The surface this binder covers is a long stretch of helix, where leucines, methionines and tyrosines lie among charged side chains. It belongs to a low molecular weight neuronal intermediate filament-like protein from Pseudocrenilabrinae, and the sequence may be just one domain of it.

Target: MAMEKKELQLLNSLFATYIKKVNNQVNYQEHNESIHDIVEEKMKELLSMAHEEDNEEIIREQKTLTLRLEAEKKRREIAEDQLDRIIKEKVKAELDCEFQKKRTGLLEQEIQFLKEIYEEKINELQSQNQTETDNNNSDLMETLEKIRERVKRISLEKHQSKMQNIESEFGRMKENMAKLMNNLKGYEERLNNSTDLEADIEHYAKLLEKMKE

The starting design is a 92-residue minibinder with two helices: GLDEESEAYKESFDNLIEEDMAARVRFRHESLREISAAVQAVADADDEDEKERRIEEAEELLEDVKRDNKELIRRSIRAFQRYALRFFRKFF

All structures and effects on binding here are computed, not measured, and reflect how a structure prediction model judges the interface. Each step makes substitutions in the reference, the best design so far, which is initially the starting design. Substituted residues always belong to the binder, and the residues they touch belong to the target.

The first step combines I17W, K51R and R86Y. In the first helix, I17 rests on target Y187. In the second, K51 lies against M211 and hydrogen-bonds to its backbone, while R86 has no steady partner. Predicted binding after these substitutions is about the same, so the reference stays. The pose shifts: W17 reaches R190 as well as Y187, but R51 keeps only the hydrogen bond and Y86 remains unengaged. Gains and losses may cancel.

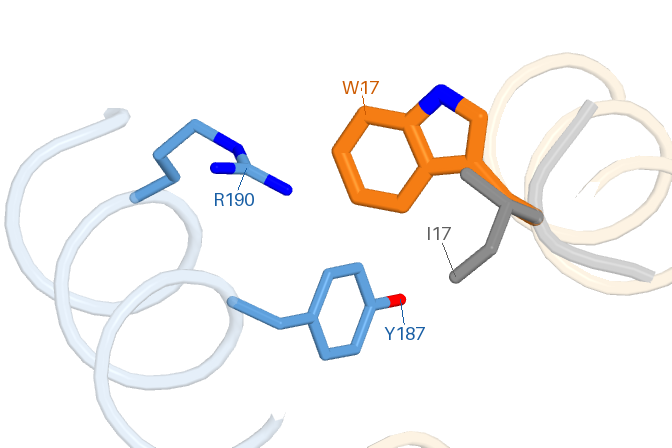
I17W beside target Y187 and R190, with the old side chain gray, the new one orange and target residues blue. In every panel, a dashed line is a polar contact in that particular model; some don't hold up in repeat predictions, and the text doesn't count them.

Next come I35K, I77L and F92L. I35 sits against target Y204, I77 against E188, and the terminal F92 against K102 and M173. Given these substitutions, the binder is expected to bind worse, and they are dropped. The model cannot place the variant reliably. One plausible cause is I35K, which puts a charge where a hydrophobic side chain meets an aromatic ring.

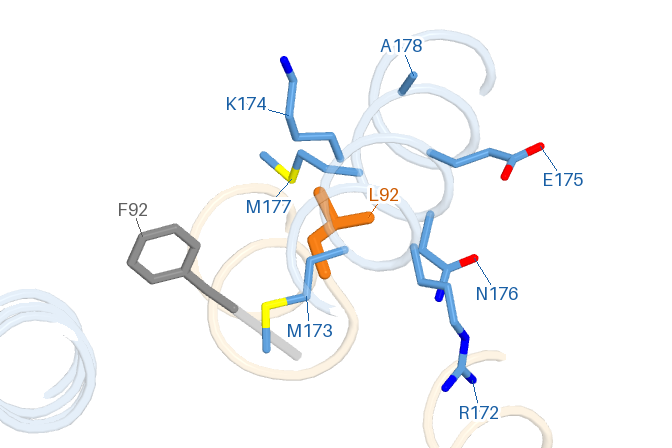
F92L near target M173 and M177.

R28M and V39F both alter the first helix. R28 lies along target D196 and L197 and forms a salt bridge with D200, while V39 nestles among Y204, L207 and M211. The pair is predicted to weaken binding and is set aside. No dependable binding geometry emerges. Methionine cannot make the salt bridge, and phenylalanine may be too large for the valine's niche, so either could be responsible.

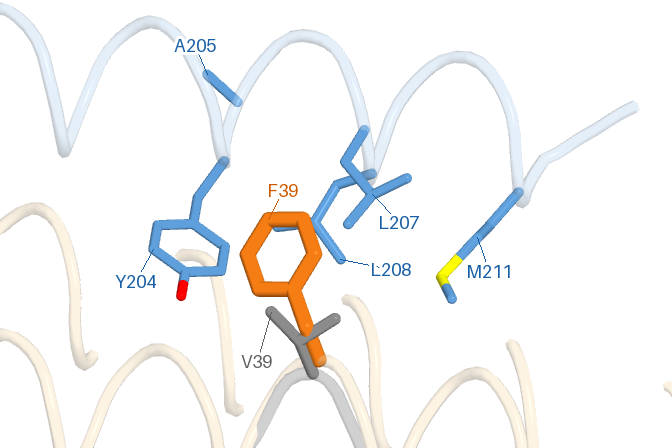
V39F among target Y204, L207 and M211.

The following step pairs R26D, at a position without steady contact, with E59M. E59 forms a salt bridge with target K212 but also sits near the like-charged E209. This variant is predicted to bind about as well as the reference, which is retained. D26 finds no partner, and M59 lies against L208 and E209. Removing an attraction and a repulsion together may leave little net change.

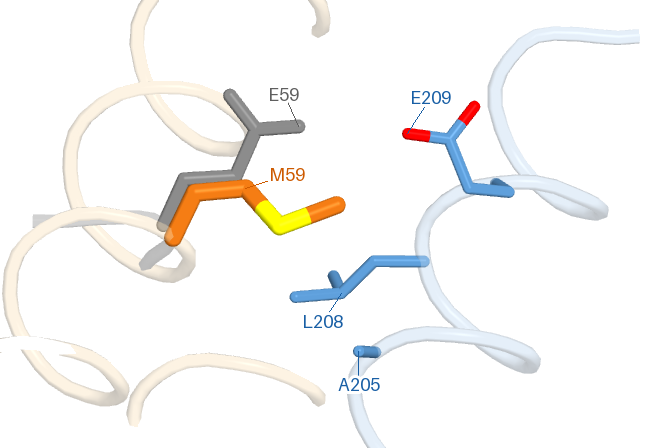
E59M beside target L208 and E209.

E5Y and R33K change two first-helix residues that make no lasting contact with the target. Modelled binding afterward is essentially unchanged, and neither is kept. The pose moves and binder F91 meets target M173, but both new side chains stay off the interface, which probably explains the small effect.

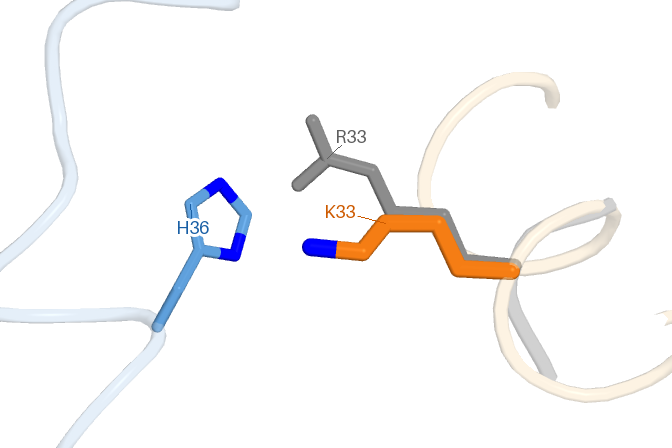
R33K with target H36.

A84I and F87Y fall late in the second helix, where both original residues touch target L180. With these substitutions the binder is expected to bind better, and the variant becomes the reference. I84 contacts M177, L180, M181 and L184, and Y87 touches M177 and L180. The larger isoleucine plausibly fills hydrophobic space that alanine leaves empty, although neither substitution is tested alone. The pose also shifts, and binder K70 and R74 now meet E77 and D84 on another helical stretch of the target.

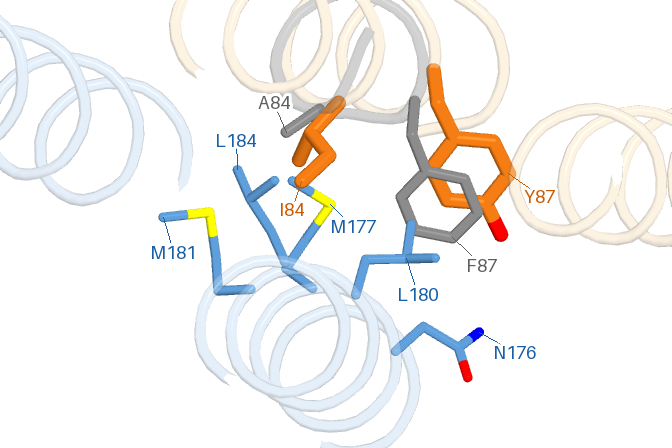
A84I and F87Y against target M177, L180, M181 and L184.

L32R, A58M and F88I are tried on this new reference. L32 touches target L197 and D200, A58 faces L208, and F88 contacts L95, E98, F99 and M177. Their predicted effect is to weaken binding greatly, so they are discarded. The complex has no trustworthy pose from which to read a cause. A charge beside L197 or a long side chain crowding L208 could each disturb the fit.

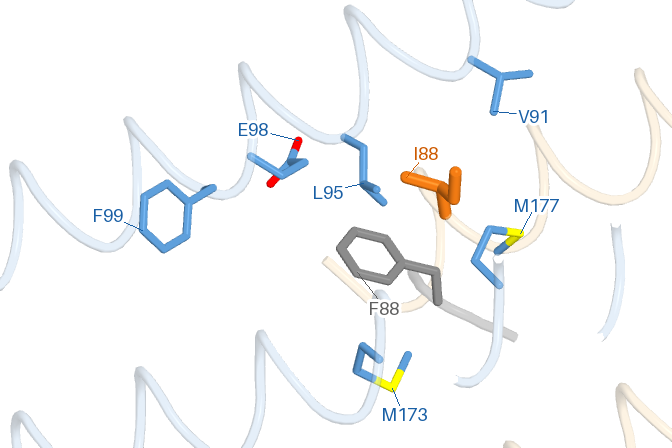
F88I near target L95, E98, F99 and M177.

E18Q, D20F and R78K all change charged residues. E18 pairs with target R190, D20 hydrogen-bonds to Y187, and R78 pairs with D84 while lying against L83 and I87. The variant is predicted to bind less avidly than the reference and is not kept. In a shifted pose, Q18 loses its partner and F20 only grazes Y187, though K78 forms salt bridges with D81 and D84. The lost polar bonds around Y187 and R190 are a reasonable explanation: an aromatic target residue can need a hydrogen-bond partner more than another ring.

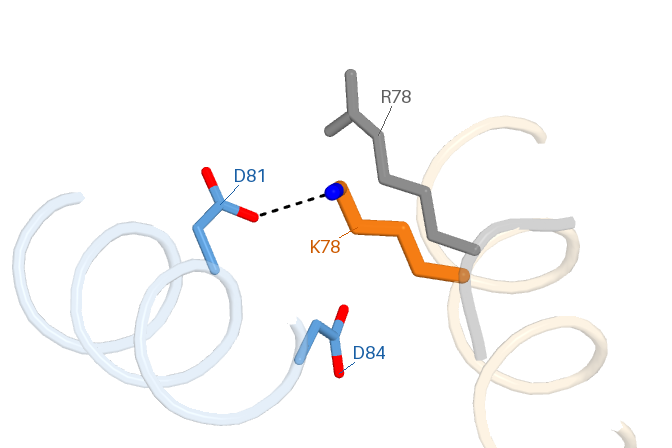
R78K with target D81 and D84.

L85A and F88G shrink two side chains. L85 touches target V91, E94 and L95, and F88 covers L95, E98, F99 and M177. Computed binding after this trimming is about the same, and the reference stands. A85 keeps only V91, and G88 makes only glancing contact. These positions apparently contribute less than their contacts suggest, which also points toward L32R or A58M as the cause of the earlier large drop.

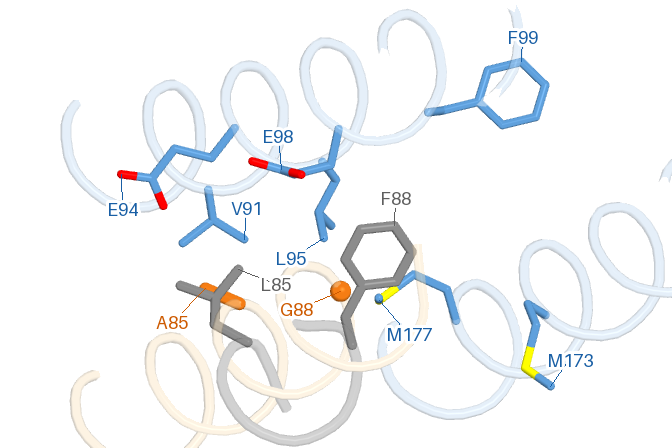
F88G and L85A near target V91, L95 and M177.

The next substitutions are R24K, L85F and F92I. R24 lies on target L191, L85 on V91, E94 and L95, and F92 on M173. A binder carrying them is expected to bind no differently, so they are left behind. F85 spreads across I87, K88, V91, M177 and M181, and I92 moves to E94, L95 and E98, while K24 only brushes L191 and Y187. The broader packing brings no net benefit, perhaps because contacts loosen elsewhere.

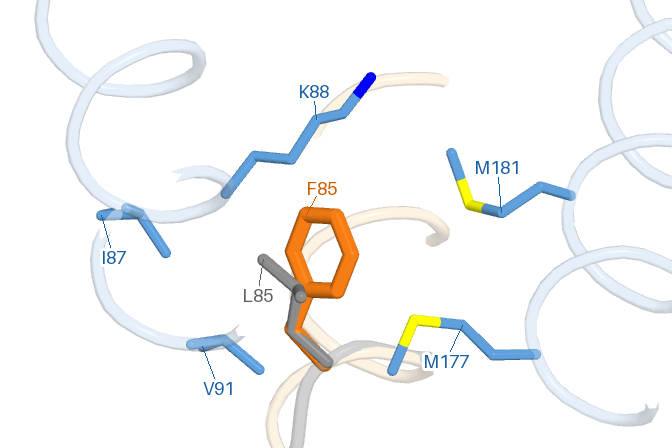
L85F among target I87, K88, V91, M177 and M181.

E59I removes the glutamate between target E209 and K212, and R67S replaces an arginine without a steady partner. They are predicted to leave binding as it is and are not adopted. I59 skims L208 and K212, and S67 hydrogen-bonds to K73. Nearby binder arginines rearrange their salt bridges, apparently trading one pairing for another of similar worth.

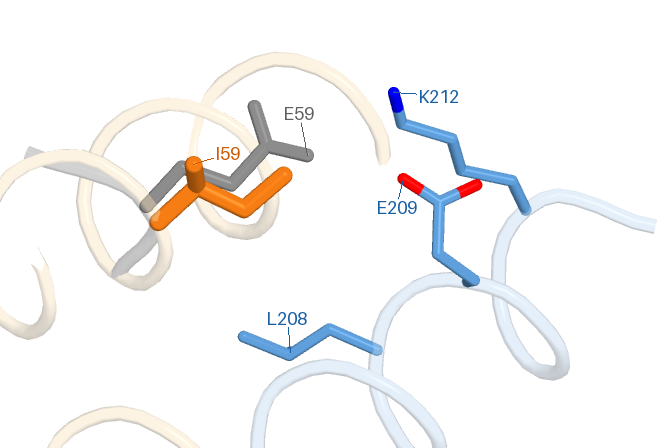
E59I near target L208, E209 and K212.

L85R, F88L and F92V change the binder's tail, where L85 contacts target V91, E94 and L95, F88 contacts L95, E98, F99 and M177, and F92 contacts M173. This variant is expected to bind far less avidly than the reference and is rejected. It has no convincing modelled pose. Since position 85 tolerates both alanine and phenylalanine, a charge among hydrophobic neighbors is a suspect, though the combination itself may be at fault.

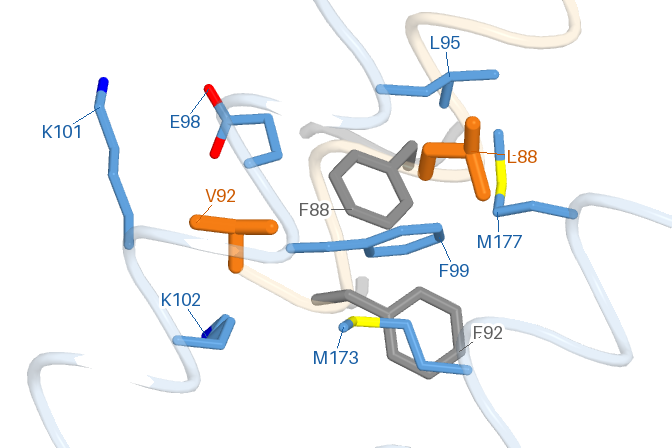
F88L and F92V near target L95, F99 and M173.

L85M again replaces the leucine on target V91, E94 and L95, while Y87Q replaces the tyrosine on M177 and L180. Predicted binding is little changed, and the reference remains. M85 has only a light contact with V91, and Q87 leaves the interface. A ring at 87 thus seems dispensable, hinting that I84 supplies more of the earlier gain.

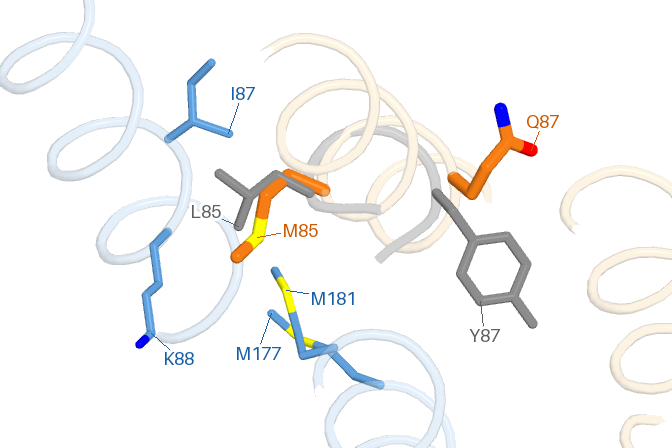
L85M and Y87Q near target I87, K88, M177 and M181.

D14E, E59Y and I73V follow. D14 grazes target N183, E59 sits by E209 and K212, and I73 rests on L191. Given these, the binder is predicted to bind much as before, so none is carried forward. E14 loses contact, V73 still reaches L191, and Y59 lies on A205 and L208 while hydrogen-bonding to E209. With glutamate, methionine, isoleucine and tyrosine all giving similar results, position 59 looks permissive.

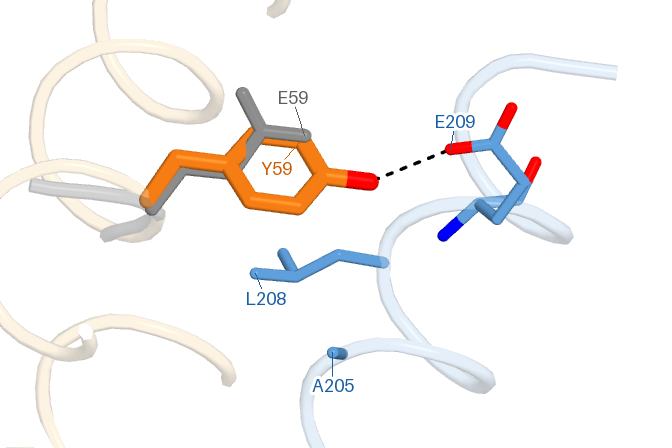
E59Y against target A205, L208 and E209.

K66L, Q81K and F92L lie along the second helix and its end. K66 lightly touches target I201, Q81 skims I87, K88, V91 and L184, and F92 meets M173. Together they are expected to leave binding about level, and the reference holds. L66 contacts E198 and I201, K81 settles on L184, and L92 moves to E94 and L95. Losses elsewhere, including binder R24's contact with L191, may offset the new packing.

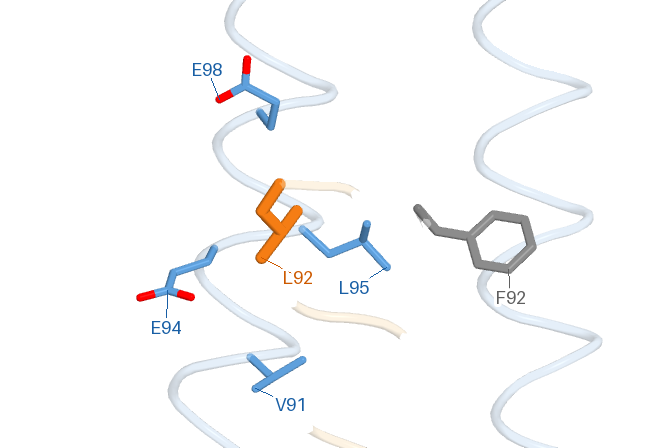
F92L near target E94 and L95.

In the step combining Y9F, M21E and I77V, Y9 has no steady partner, M21 lies on target Y187 with a backbone hydrogen bond, and I77 touches E188. The variant is predicted to bind more avidly than the reference and takes its place. In a shifted pose, F9 reaches L180 and V77 adds L184. E21 preserves both interactions with Y187 and gains a salt bridge with R190. Better hydrophobic coverage and a matched charge could both help, but their shares cannot be separated.

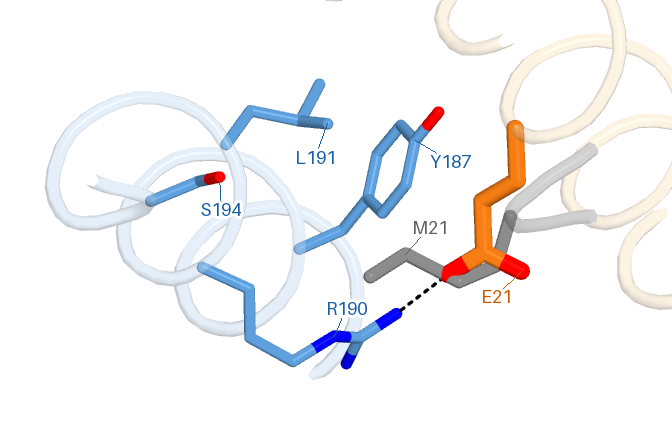
M21E beside target Y187 and R190.

F80L and F92L replace two rings with leucines. In the current reference, F80 touches target L184 and F92 touches L95. Modelled binding after these substitutions is improved, and both are kept. L80 contacts Y187 as well as L184, L92 contacts E94 and L95, and binder Q81 settles against L184. A smaller side chain at 80 may let the helices fit more closely. F92L also appears in variants with no gain, so any benefit from it probably depends on its companions.

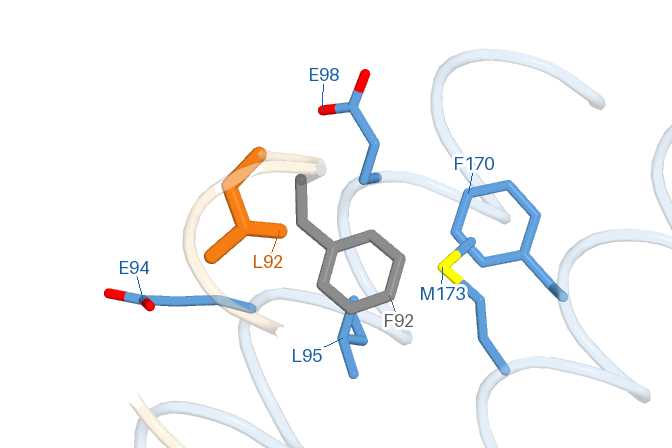
F92L beside target E94 and L95.

This last variant is the best overall. It carries Y9F, M21E, I77V, F80L, A84I, F87Y and F92L, has a confidently modelled interface, and is predicted to bind far better than the starting design.

Final design: GLDEESEAFKESFDNLIEEDEAARVRFRHESLREISAAVQAVADADDEDEKERRIEEAEELLEDVKRDNKELIRRSVRALQRYILRYFRKFL

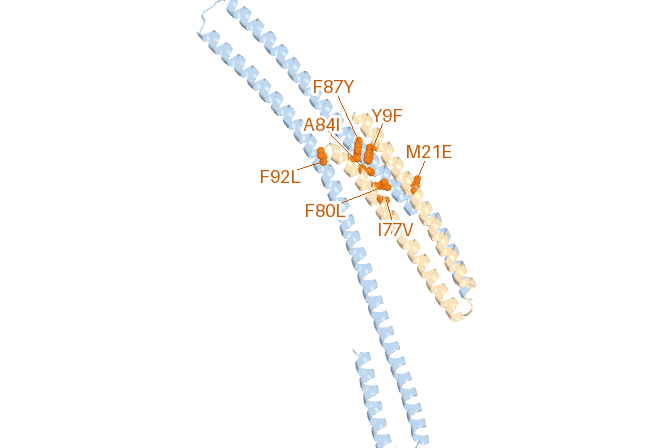
The final complex, with the target pale blue, the binder pale orange and side chains that differ from the start as orange spheres.

The predictions favor a binder that covers the target's hydrophobic stripe from M177 to M211 with well-fitted side chains. Around target L180, M181 and L184, that means isoleucine at binder position 84, leucine at 80, valine at 77 and aromatic rings at 9 and 13. Along the stripe they favor matched polar partners: binder D20 for target Y187, E21 for R190 and R28 for D200. Toward Y204, L208 and M211, they favor keeping the compact hydrophobic residues I35, V39 and A58. Binder arginines 74, 78 and 82 complement the acidic patch at target E80, D81 and D84, though their exact pairings vary.

Positions 59 and 87 appear tolerant, as does 85 among nonpolar residues. The predictions argue against positive charges at 32, 35 or 85, extra bulk at 39 or 58, and removing the polar bonds made by 18, 20 and 28. Because every substitution is tested alongside others, these preferences remain inferences about individual positions.